Fitting a nanobody to a CID domain

An aspartate is the lone acidic residue on the helical part of this binding site, among hydrophobic, polar and basic neighbors. The target is a CID domain-containing protein from Bilateria, and the binder is a nanobody. All structures and binding outcomes here come from computer prediction, not from measurement.

Target sequence: MDVVKSFNDELSGIYEAKPPISRAKMSSLTKKAIKGIKFYKHIVQSVEKFVQKCRPEYKVPGLYVIDSVVRQSRHQFGAEKDVFMPRLCKNIITTFQHIYKCPEETSRRR

Starting nanobody: DVQLVESGGGLVQPGGSLRLSCAASESIFNLGFLAWYRQGPGEQRELVAVIMPGGSTAYADSVKGRFTISRDNAKNMVYLLMSNLRPEDTAVYYCNRLGYRPWGQGTQVTVSS

Co-folded model of the target and the binder:
């Protein structure tokens, strides 16, 4: 459970800066998620809760966290042993149904 | 701005197949997350498929197992292969970058006997 707490603390740290998530923070989140694979249900739960409840400007950043974790998990463990992709992608459609108004994308035009 | 132009819609019988195309005005390699939406008569626009930069895909439950989103970076194209079509799939289909406001004209898919 210490690894889950460490991941949750790092995930909450996303709010300390404006999007996009720094490369260093993204790498740290991804490494912690993979290190915590024994507790994948808790890691998935934390990511899903973050993406569902975060402010609009963090929803696209949250999607990039999902992409990073899934990509690394599939690389390290292969598609058959990857526990993250089936779970993290499950609710992506519902969560992002209206993301086309994300402030990050609007601010990017500036 | 990037323009995304949908095509490939038409009239098809139930059980049939159709491939929608989405042409981008610039390289899709840098466009991030690409998606297909649809809007049926009197309904809100709904997200049906997403393809992530890393190549992973996600689908709405209503189309899972029947629809396949893909991308061809060399041709700047996004595709939606629709199989085993049903009357409830009748809609205008839109291609867009996830999180973008401007919508194209869409392409009409009508599934009817």
């Amino acid at each position: 459970m210490d690894v889950v707490k460490s991941f949750n603390d790092e995930l909450s740290g996303i709010y300390e800066a404006k999007p996009p998530i720094s490369r260093a923070k993204m790498s740290s989140l991804t490494k912690k998620a993979i290190k915590g694979i024994k507790f994948y249900k808790h890691i998935v739960q934390s990511v899903e809760k973050f993406v569902q409840k975060c402010r609009p400007e963090y929803k696209v950043p949250g999607l990039y966290v999902i992409d990073s974790v899934v990509r690394q998990s599939r690389h390290q463990f292969g598609a058959e042993k990857d526990v993250f992709m089936p779970r993290l992608c499950k609710n992506i459609i519902t969560t992002f149904q209206h993301i086309y108004k994300c402030p990050e994308e609007t601010s990017r035009r500036r | 701005d990037v323009q995304l132009v949908e095509s490939g819609g038409g009239l098809v019988q139930p059980g049939g197949s159709l491939r929608l195309s989405c042409a981008a005005s610039e390289s899709i390699f840098n466009l991030g997350f690409l998606a297909w939406y649809r809007q049926g008569p009197g309904e809100q626009r709904e997200l049906v498929a997403v393809i992530m930069p890393g190549g992973s895909t996600a689908y709405a439950d209503s189309v899972k197992g029947r629809f396949t989103i893909s991308r061809d970076n060399a041709k700047n194209m996004v595709y939606l292969l629709m199989s085993n079509l049903r009357p409830e799939d009748t809609a205008v289909y839109y291609c867009n970058r996830l999180g973008y406001r401007p919508w194209g004209q869409g392409t009409q898919v009508t599934v009817s006997s």

Numbering runs sequentially along each chain, not by an antibody scheme. Residues belong to the nanobody unless marked as the target's. Each step mutates the template, meaning the best design so far.

Problem: Step 1 changes G to R at position 32 and F to Y at 33 in CDR1, with V to F at 50 and A to Q at 58 in CDR2. F33 rests on target L63, Y64 and D67, and G32 grazes target Y64. A58 packs against target I93, which V50 brushes. Is there room for larger side chains?

Solution: The modelled interface deteriorates, and the template stays. No reliable pose emerges. Crowding is plausible, but no single mutation can be blamed.

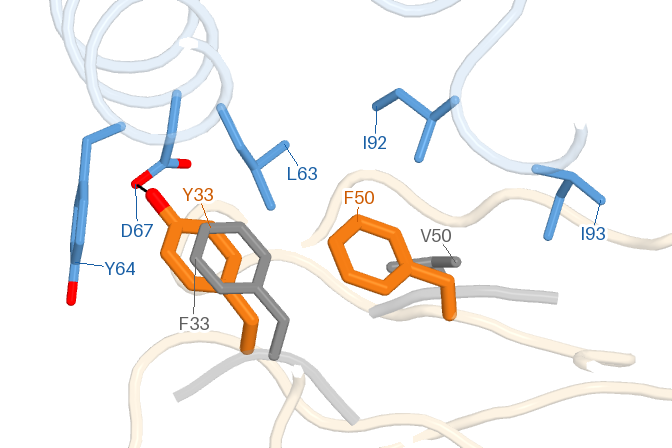
F to Y at 33 and V to F at 50 near target L63, D67 and I93, with old side chains gray, new ones orange and target residues blue. The close-ups each come from a single predicted structure, whose polar contacts are dashed; a bond that most other predictions lack is treated as absent in the text.

Problem: Step 2 changes F to R at position 33, G to D at 54, S to K at 56 and G to E at 99 in CDR3. F33 covers target L63, Y64 and D67, and the G54 backbone hydrogen-bonds to target D67. S56 skims target V70, R74 and M85, while G99 skims target I99, Y100 and K101. How do these charges fare?

Solution: They are predicted to weaken binding greatly and are dropped. The pose is uncertain, but losing the ring at 33 and placing an acid near target D67 could both be costly.

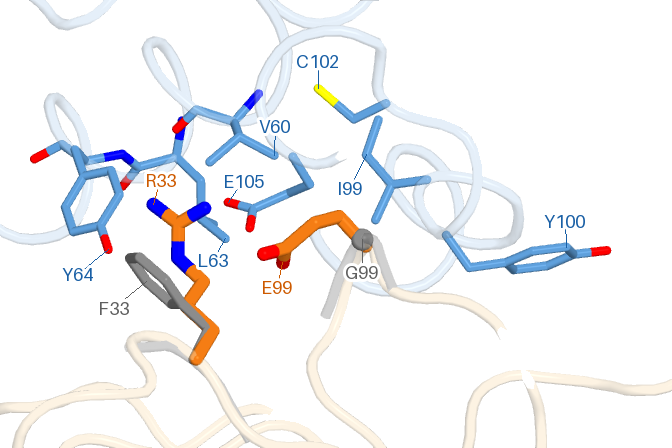
F to R at 33 and G to E at 99, laid onto the template's pose near target L63, Y64 and Y100.

Problem: Step 3 changes L to P at position 98 in CDR3, where leucine lies against target L63 and F96. Can proline stand in?

Solution: The predicted outcome is about the same, so L98 stays. Proline touches the same residues, probably because it too is compact and nonpolar. The pose shifts: F33 and V50 reach target F96, M52 reaches target I92, and R101 leaves target Y100.

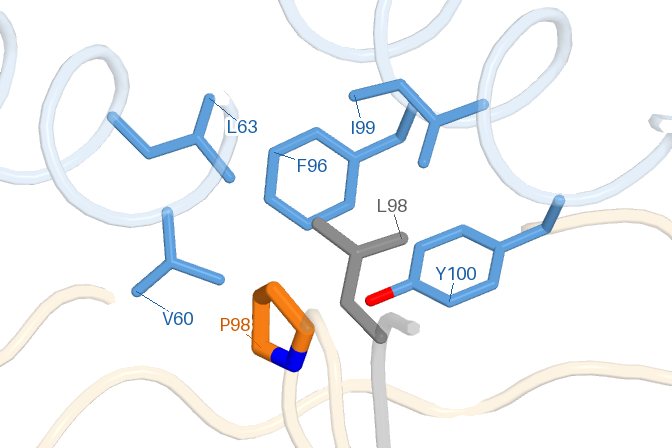
L to P at 98, with target L63 and F96.

Problem: Step 4 changes M to L at position 52 in CDR2 and Y to R at 100 in CDR3. M52 leans on target D67 and C89, and the nanobody's Y100 only just meets the target's Y100. What follows?

Solution: The calculation disfavors the pair, which is discarded. With no dependable pose the cause is unclear, though branched leucine may fit less easily than flexible methionine.

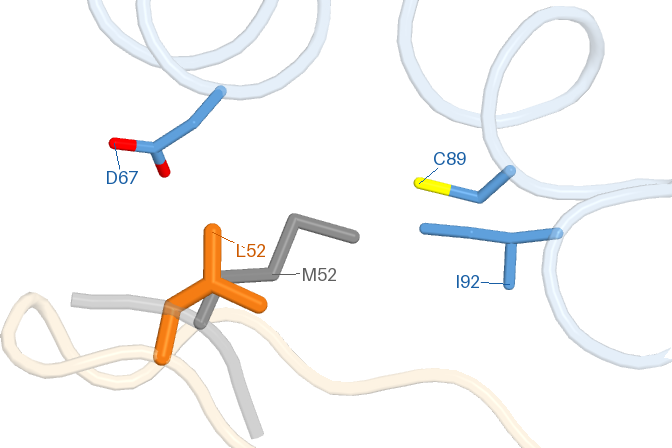
M to L at 52, laid onto the template's pose near target D67, C89 and I92.

Problem: Step 5 changes G to W at position 54 and L to A at 98. The G54 backbone bonds to target D67, and L98 contacts target L63 and F96. Does moving bulk between loops help?

Solution: Binding is predicted to weaken, and the template is kept. The model settles on no clear pose. Alanine may leave a hydrophobic gap, or tryptophan may be too large.

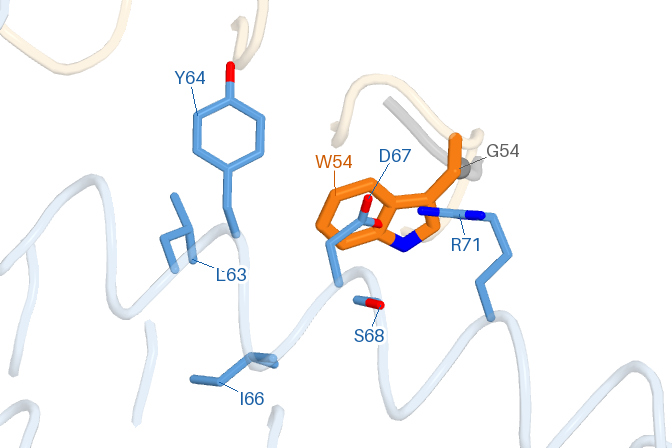
G to W at 54, laid onto the template's pose near target D67, S68 and R71.

Problem: Step 6 changes R to E at position 97 and L to Y at 98, both in CDR3. R97 has no lasting target contact, while L98 sits on target L63 and F96. What do a charge reversal and a ring do here?

Solution: The modelled interface deteriorates, so neither is retained. No pose can be trusted. Tyrosine may overfill a space that accepts leucine or proline, or the reversal may disturb the loop.

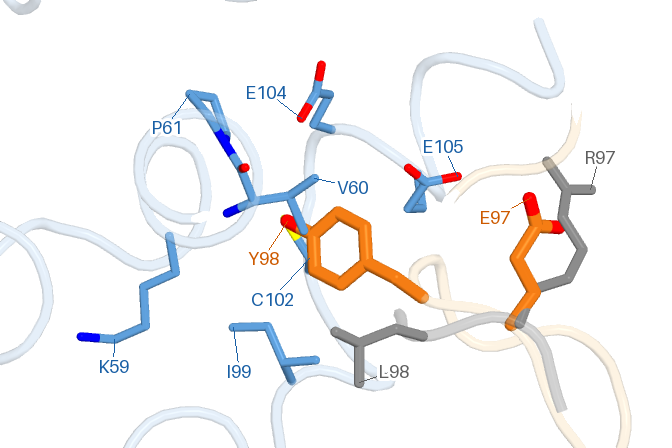
R to E at 97 and L to Y at 98, laid onto the template's pose near target K59, V60 and I99.

Problem: Step 7 changes T to D at position 57 and Y to F at 59 in CDR2. T57 lightly touches target M85 and C89, and Y59 grazes target I93. Do these positions matter?

Solution: The prediction hardly moves, and the template stands. D57 brushes target C89 and F59 brushes target I93, so both seem peripheral. A58 loses its packing on target I93, as does R101 on target Y100.

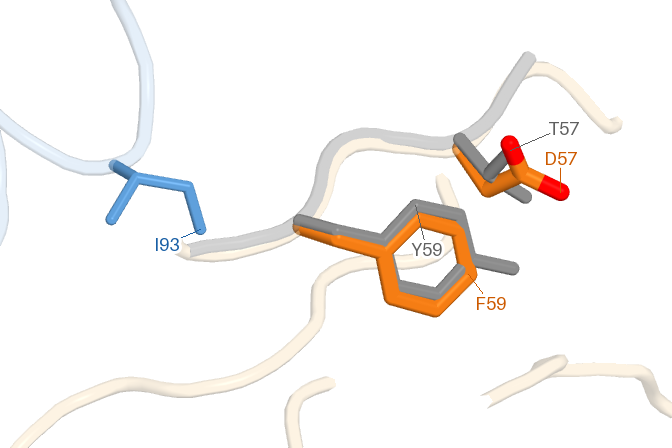
T to D at 57 and Y to F at 59 near target I93, with the old binder laid onto the new pose.

Problem: Step 8 changes G to Y at position 54, whose backbone hydrogen-bonds to target D67. What happens when it gains a phenol ring?

Solution: This mutation is predicted to strengthen binding greatly, and it enters the template. Y54 gives up that bond and packs against target R74, likely because a flat ring suits arginine's long chain and planar tip.

The pose also shifts. The F29 backbone bonds to target R71, and F33 exchanges target Y64 for target I66 and I92. L47 loses a backbone bond to target Q97, and R101 leaves target Y100. Some of the gain may come from this reseating.

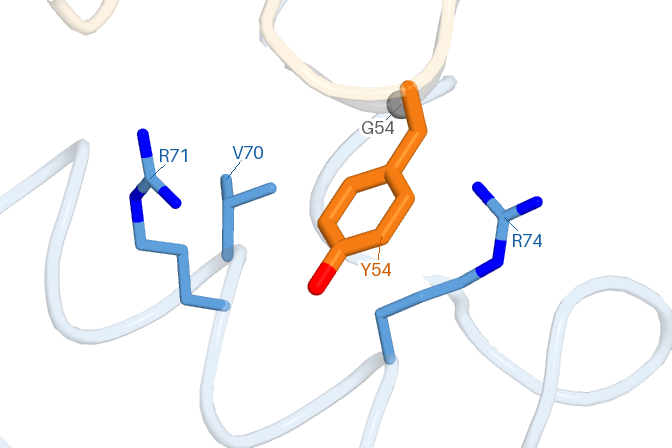
G to Y at 54 near target V70, R71 and R74, with the old binder laid onto the new pose.

Problem: Step 9 changes N to G at position 30, L to G at 31, F to Y at 33 and S to N at 56. N30 grazes target R71, and L31 makes no consistent contact. F33 lies on target L63, I66, D67 and I92, and S56 on target M85. How does this combination do?

Solution: The modelled interface improves, and all four are carried forward. Y33 packs on target L63, D67, L88 and I92 and hydrogen-bonds to target D67. N56 adds target C89, G31 replaces position 30 beside target R71, and L47 regains its bond as F29 loses its own.

A hydroxyl facing a carboxylate is a plausible benefit, but it is not isolated here. Y33 also appears in the disfavored step 1, so context may matter.

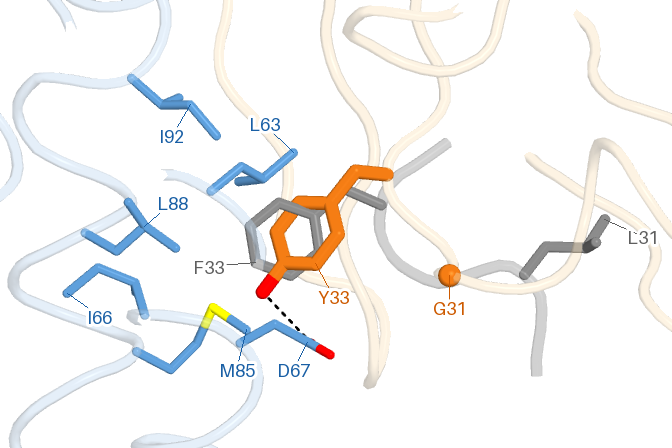
F to Y at 33 and L to G at 31, with target L63, D67, L88 and I92.

Problem: Step 10 changes G to L at position 31, Y to F at 33, Y to G at 54 and N to S at 56. G31 brushes target R71, Y33 bonds to target D67, Y54 rests on target R74, and N56 meets target M85 and C89. What does restoring these starting residues do?

Solution: The calculation strongly disfavors it, and the template holds. The pose shifts, with F33 back on target Y64 and G54 again bonded to target D67. L31 and S56 make only glancing contacts, and Y37 leaves target Y100. Given step 8, losing Y54 probably explains part of the decline.

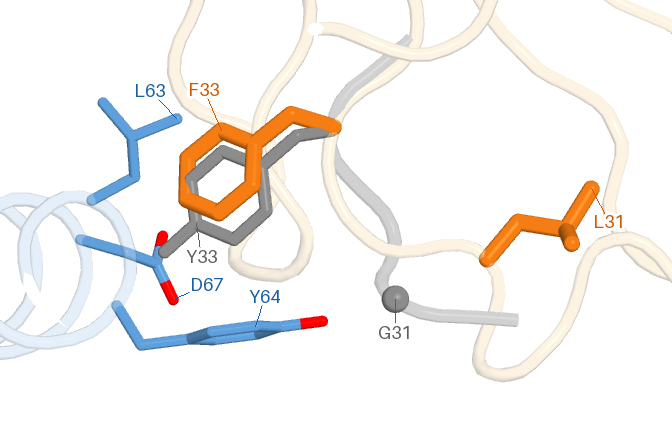
Y to F at 33 and G to L at 31 near target L63, Y64 and D67, with the old binder laid onto the new pose.

Problem: Step 11 changes Y to R at position 54 and R to K at 101 in CDR3. Y54 packs on target R74, while R101 skims target P56, E57, I99 and Y100. Can these replacements serve?

Solution: Predicted binding weakens sharply, so both are dropped. R54 packs against target R71 and R74, bringing positive charges together, and repulsion is the likely cost. K101 only brushes target Y100, and L98 loses target F96.

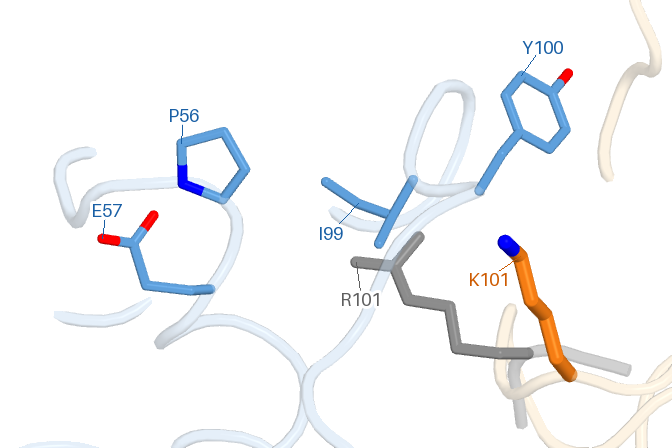
R to K at 101, with target P56, E57, I99 and Y100.

Problem: Step 12 changes Y to K at position 33, Y to F at 54, L to W at 98 and Y to N at 100. Y33 packs around target D67 and bonds to it, and Y54 meets target R74. L98 contacts target L63, I92 and F96, and the Y100 backbone bonds to the target's Y100. What is the result?

Solution: The modelled interface deteriorates badly, leaving no credible pose, and the template is unchanged. Lysine could pair with target D67 but may cover the surrounding hydrophobic surface poorly, and tryptophan may crowd position 98. F54 cannot be judged separately.

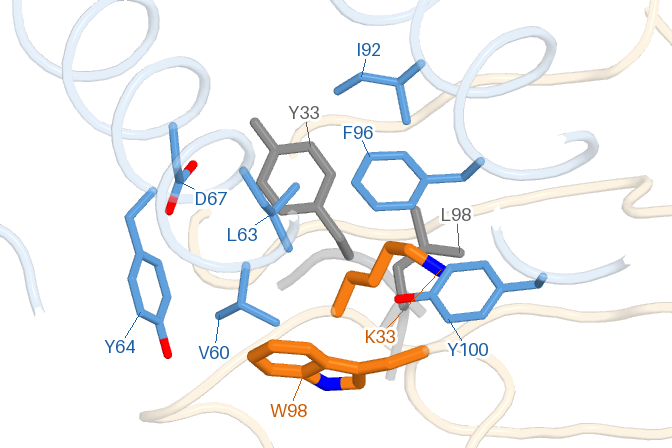
L to W at 98 and Y to K at 33, with target L63, D67, I92 and F96.

Problem: Step 13 changes I to W at position 28 in CDR1 and G to D at 99. I28 has no stable contact, and the G99 backbone bonds to target Y100. What do the new side chains bring?

Solution: The pair is favored by the calculation and joins the template. D99 packs on target V60 and Y64 and hydrogen-bonds to the latter. W28 remains out of steady contact, so D99 is the likelier contributor, its carboxylate suiting a tyrosine hydroxyl.

Elsewhere, D1 forms a salt bridge with target R108, Y33 reaches target M85, and Y54 reaches target V70. Q44 and L47 lose hydrogen bonds, and A58 eases off target I93.

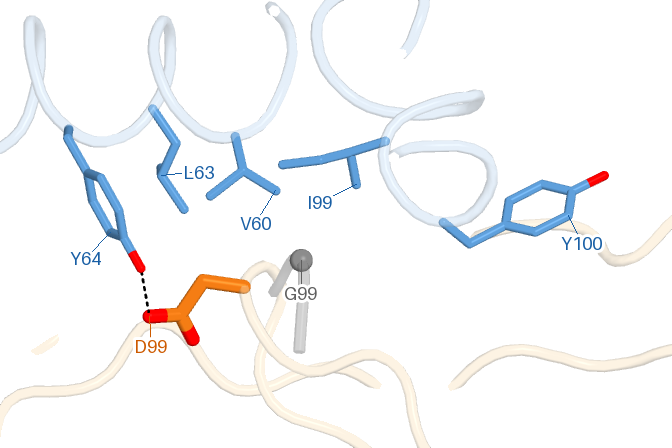
G to D at 99, with target V60, Y64 and Y100.

Problem: Step 14 changes F to S at position 29, G to L at 31, Y to G at 54 and D to G at 99. F29 has no regular contact, and G31 and Y54 now both hydrogen-bond to target R71. Y54 also covers target V70, R74 and M85, while D99 bonds to target Y64. How does the design respond?

Solution: Binding is predicted to weaken greatly, and the set is discarded. S29 and L31 make no steady contact, G54 grazes target R74, and G99 grazes target V60 and I99. The nanobody's Y100 picks up a bond to target Y64, but this apparently cannot offset the losses in all three loops.

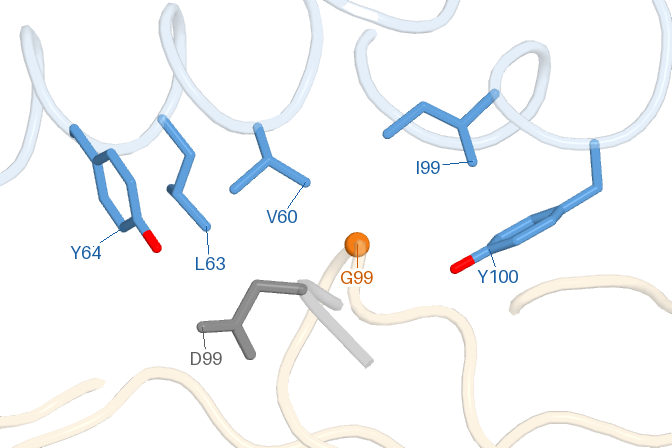
D to G at 99, with target V60, Y64 and I99.

Problem: Step 15 changes Y to V at position 33, M to V at 52, A to W at 58 and R to L at 101. Y33 packs on target L63 and M85 and bonds to target D67. M52 lies on target M85, C89 and I92, and A58 skims target C89, I92 and I93. R101 runs along target Y100, C102, P103 and E104, bonding to the target C102 backbone. Do nonpolar replacements suit?

Solution: They are heavily disfavored by the calculation, and none is kept. No convincing pose forms. The valines probably lack reach, and the side chains at 33 and 101 can no longer hydrogen-bond.

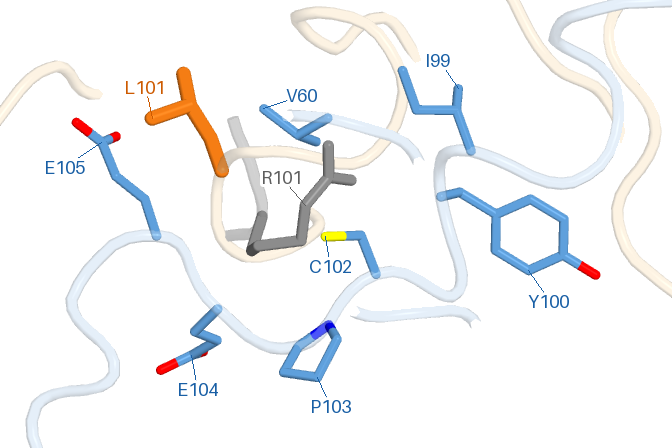
R to L at 101, laid onto the template's pose near target Y100, C102, P103 and E104.

Problem: Step 16 changes Y to R at position 59 and P to A at 102 in CDR3. Y59 brushes target I93, and P102 brushes target E104 and R108. What changes?

Solution: The predicted outcome is essentially level, so the template remains. R59 still grazes target I93, and A102 has no steady contact. The salt bridge from D1 to target R108 disappears, suggesting that it adds little.

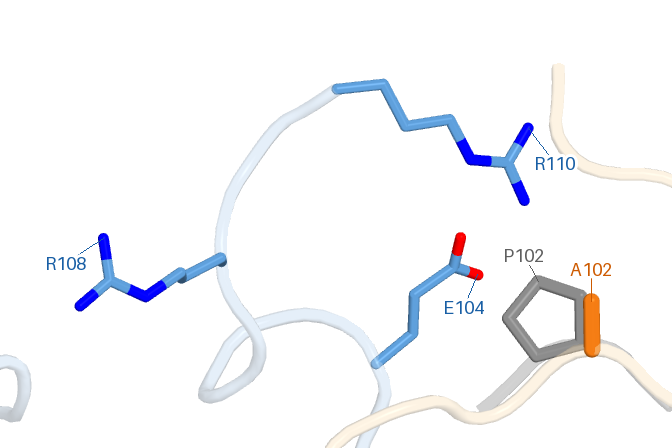
P to A at 102, with target E104, R108 and R110.

The best design comes from step 13 and carries W28, G30, G31, Y33, Y54, N56 and D99. The calculation favors it far above the start and places its interface with confidence.

Final nanobody: DVQLVESGGGLVQPGGSLRLSCAASESWFGGGYLAWYRQGPGEQRELVAVIMPYGNTAYADSVKGRFTISRDNAKNMVYLLMSNLRPEDTAVYYCNRLDYRPWGQGTQVTVSS

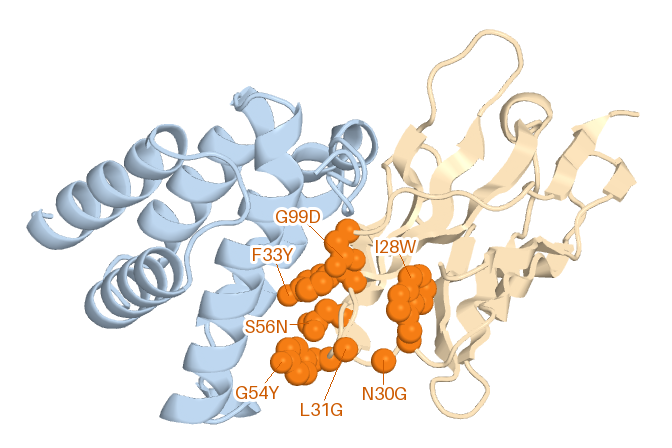
The final complex, with the target pale blue, the nanobody pale orange and side chains that differ from the start as orange spheres.

The predictions most clearly favor tyrosine at 54, packed against target V70, R74 and M85 and bonded to target R71. As parts of combined mutations, they also favor tyrosine at 33 for target D67, glycine at 31 beside target R71, asparagine at 56 on target C89, and aspartate at 99 for target Y64.

Nonpolar side chains carry the modelled core: L47 and V50 on target I93, M52 on target M85, C89 and I92, and a compact residue at 98 on target L63 and F96. Y37, R45 and W103 pack on target Y100, and R101 follows the adjoining target loop. Positions 57, 59 and 102 appear tolerant.

The predictions argue against a positive charge or a return to glycine at 54, losing the ring at 33, bulky aromatics at 98, and replacing M52 or R101. Each warning rests on grouped mutations, so each is a lead to test alone.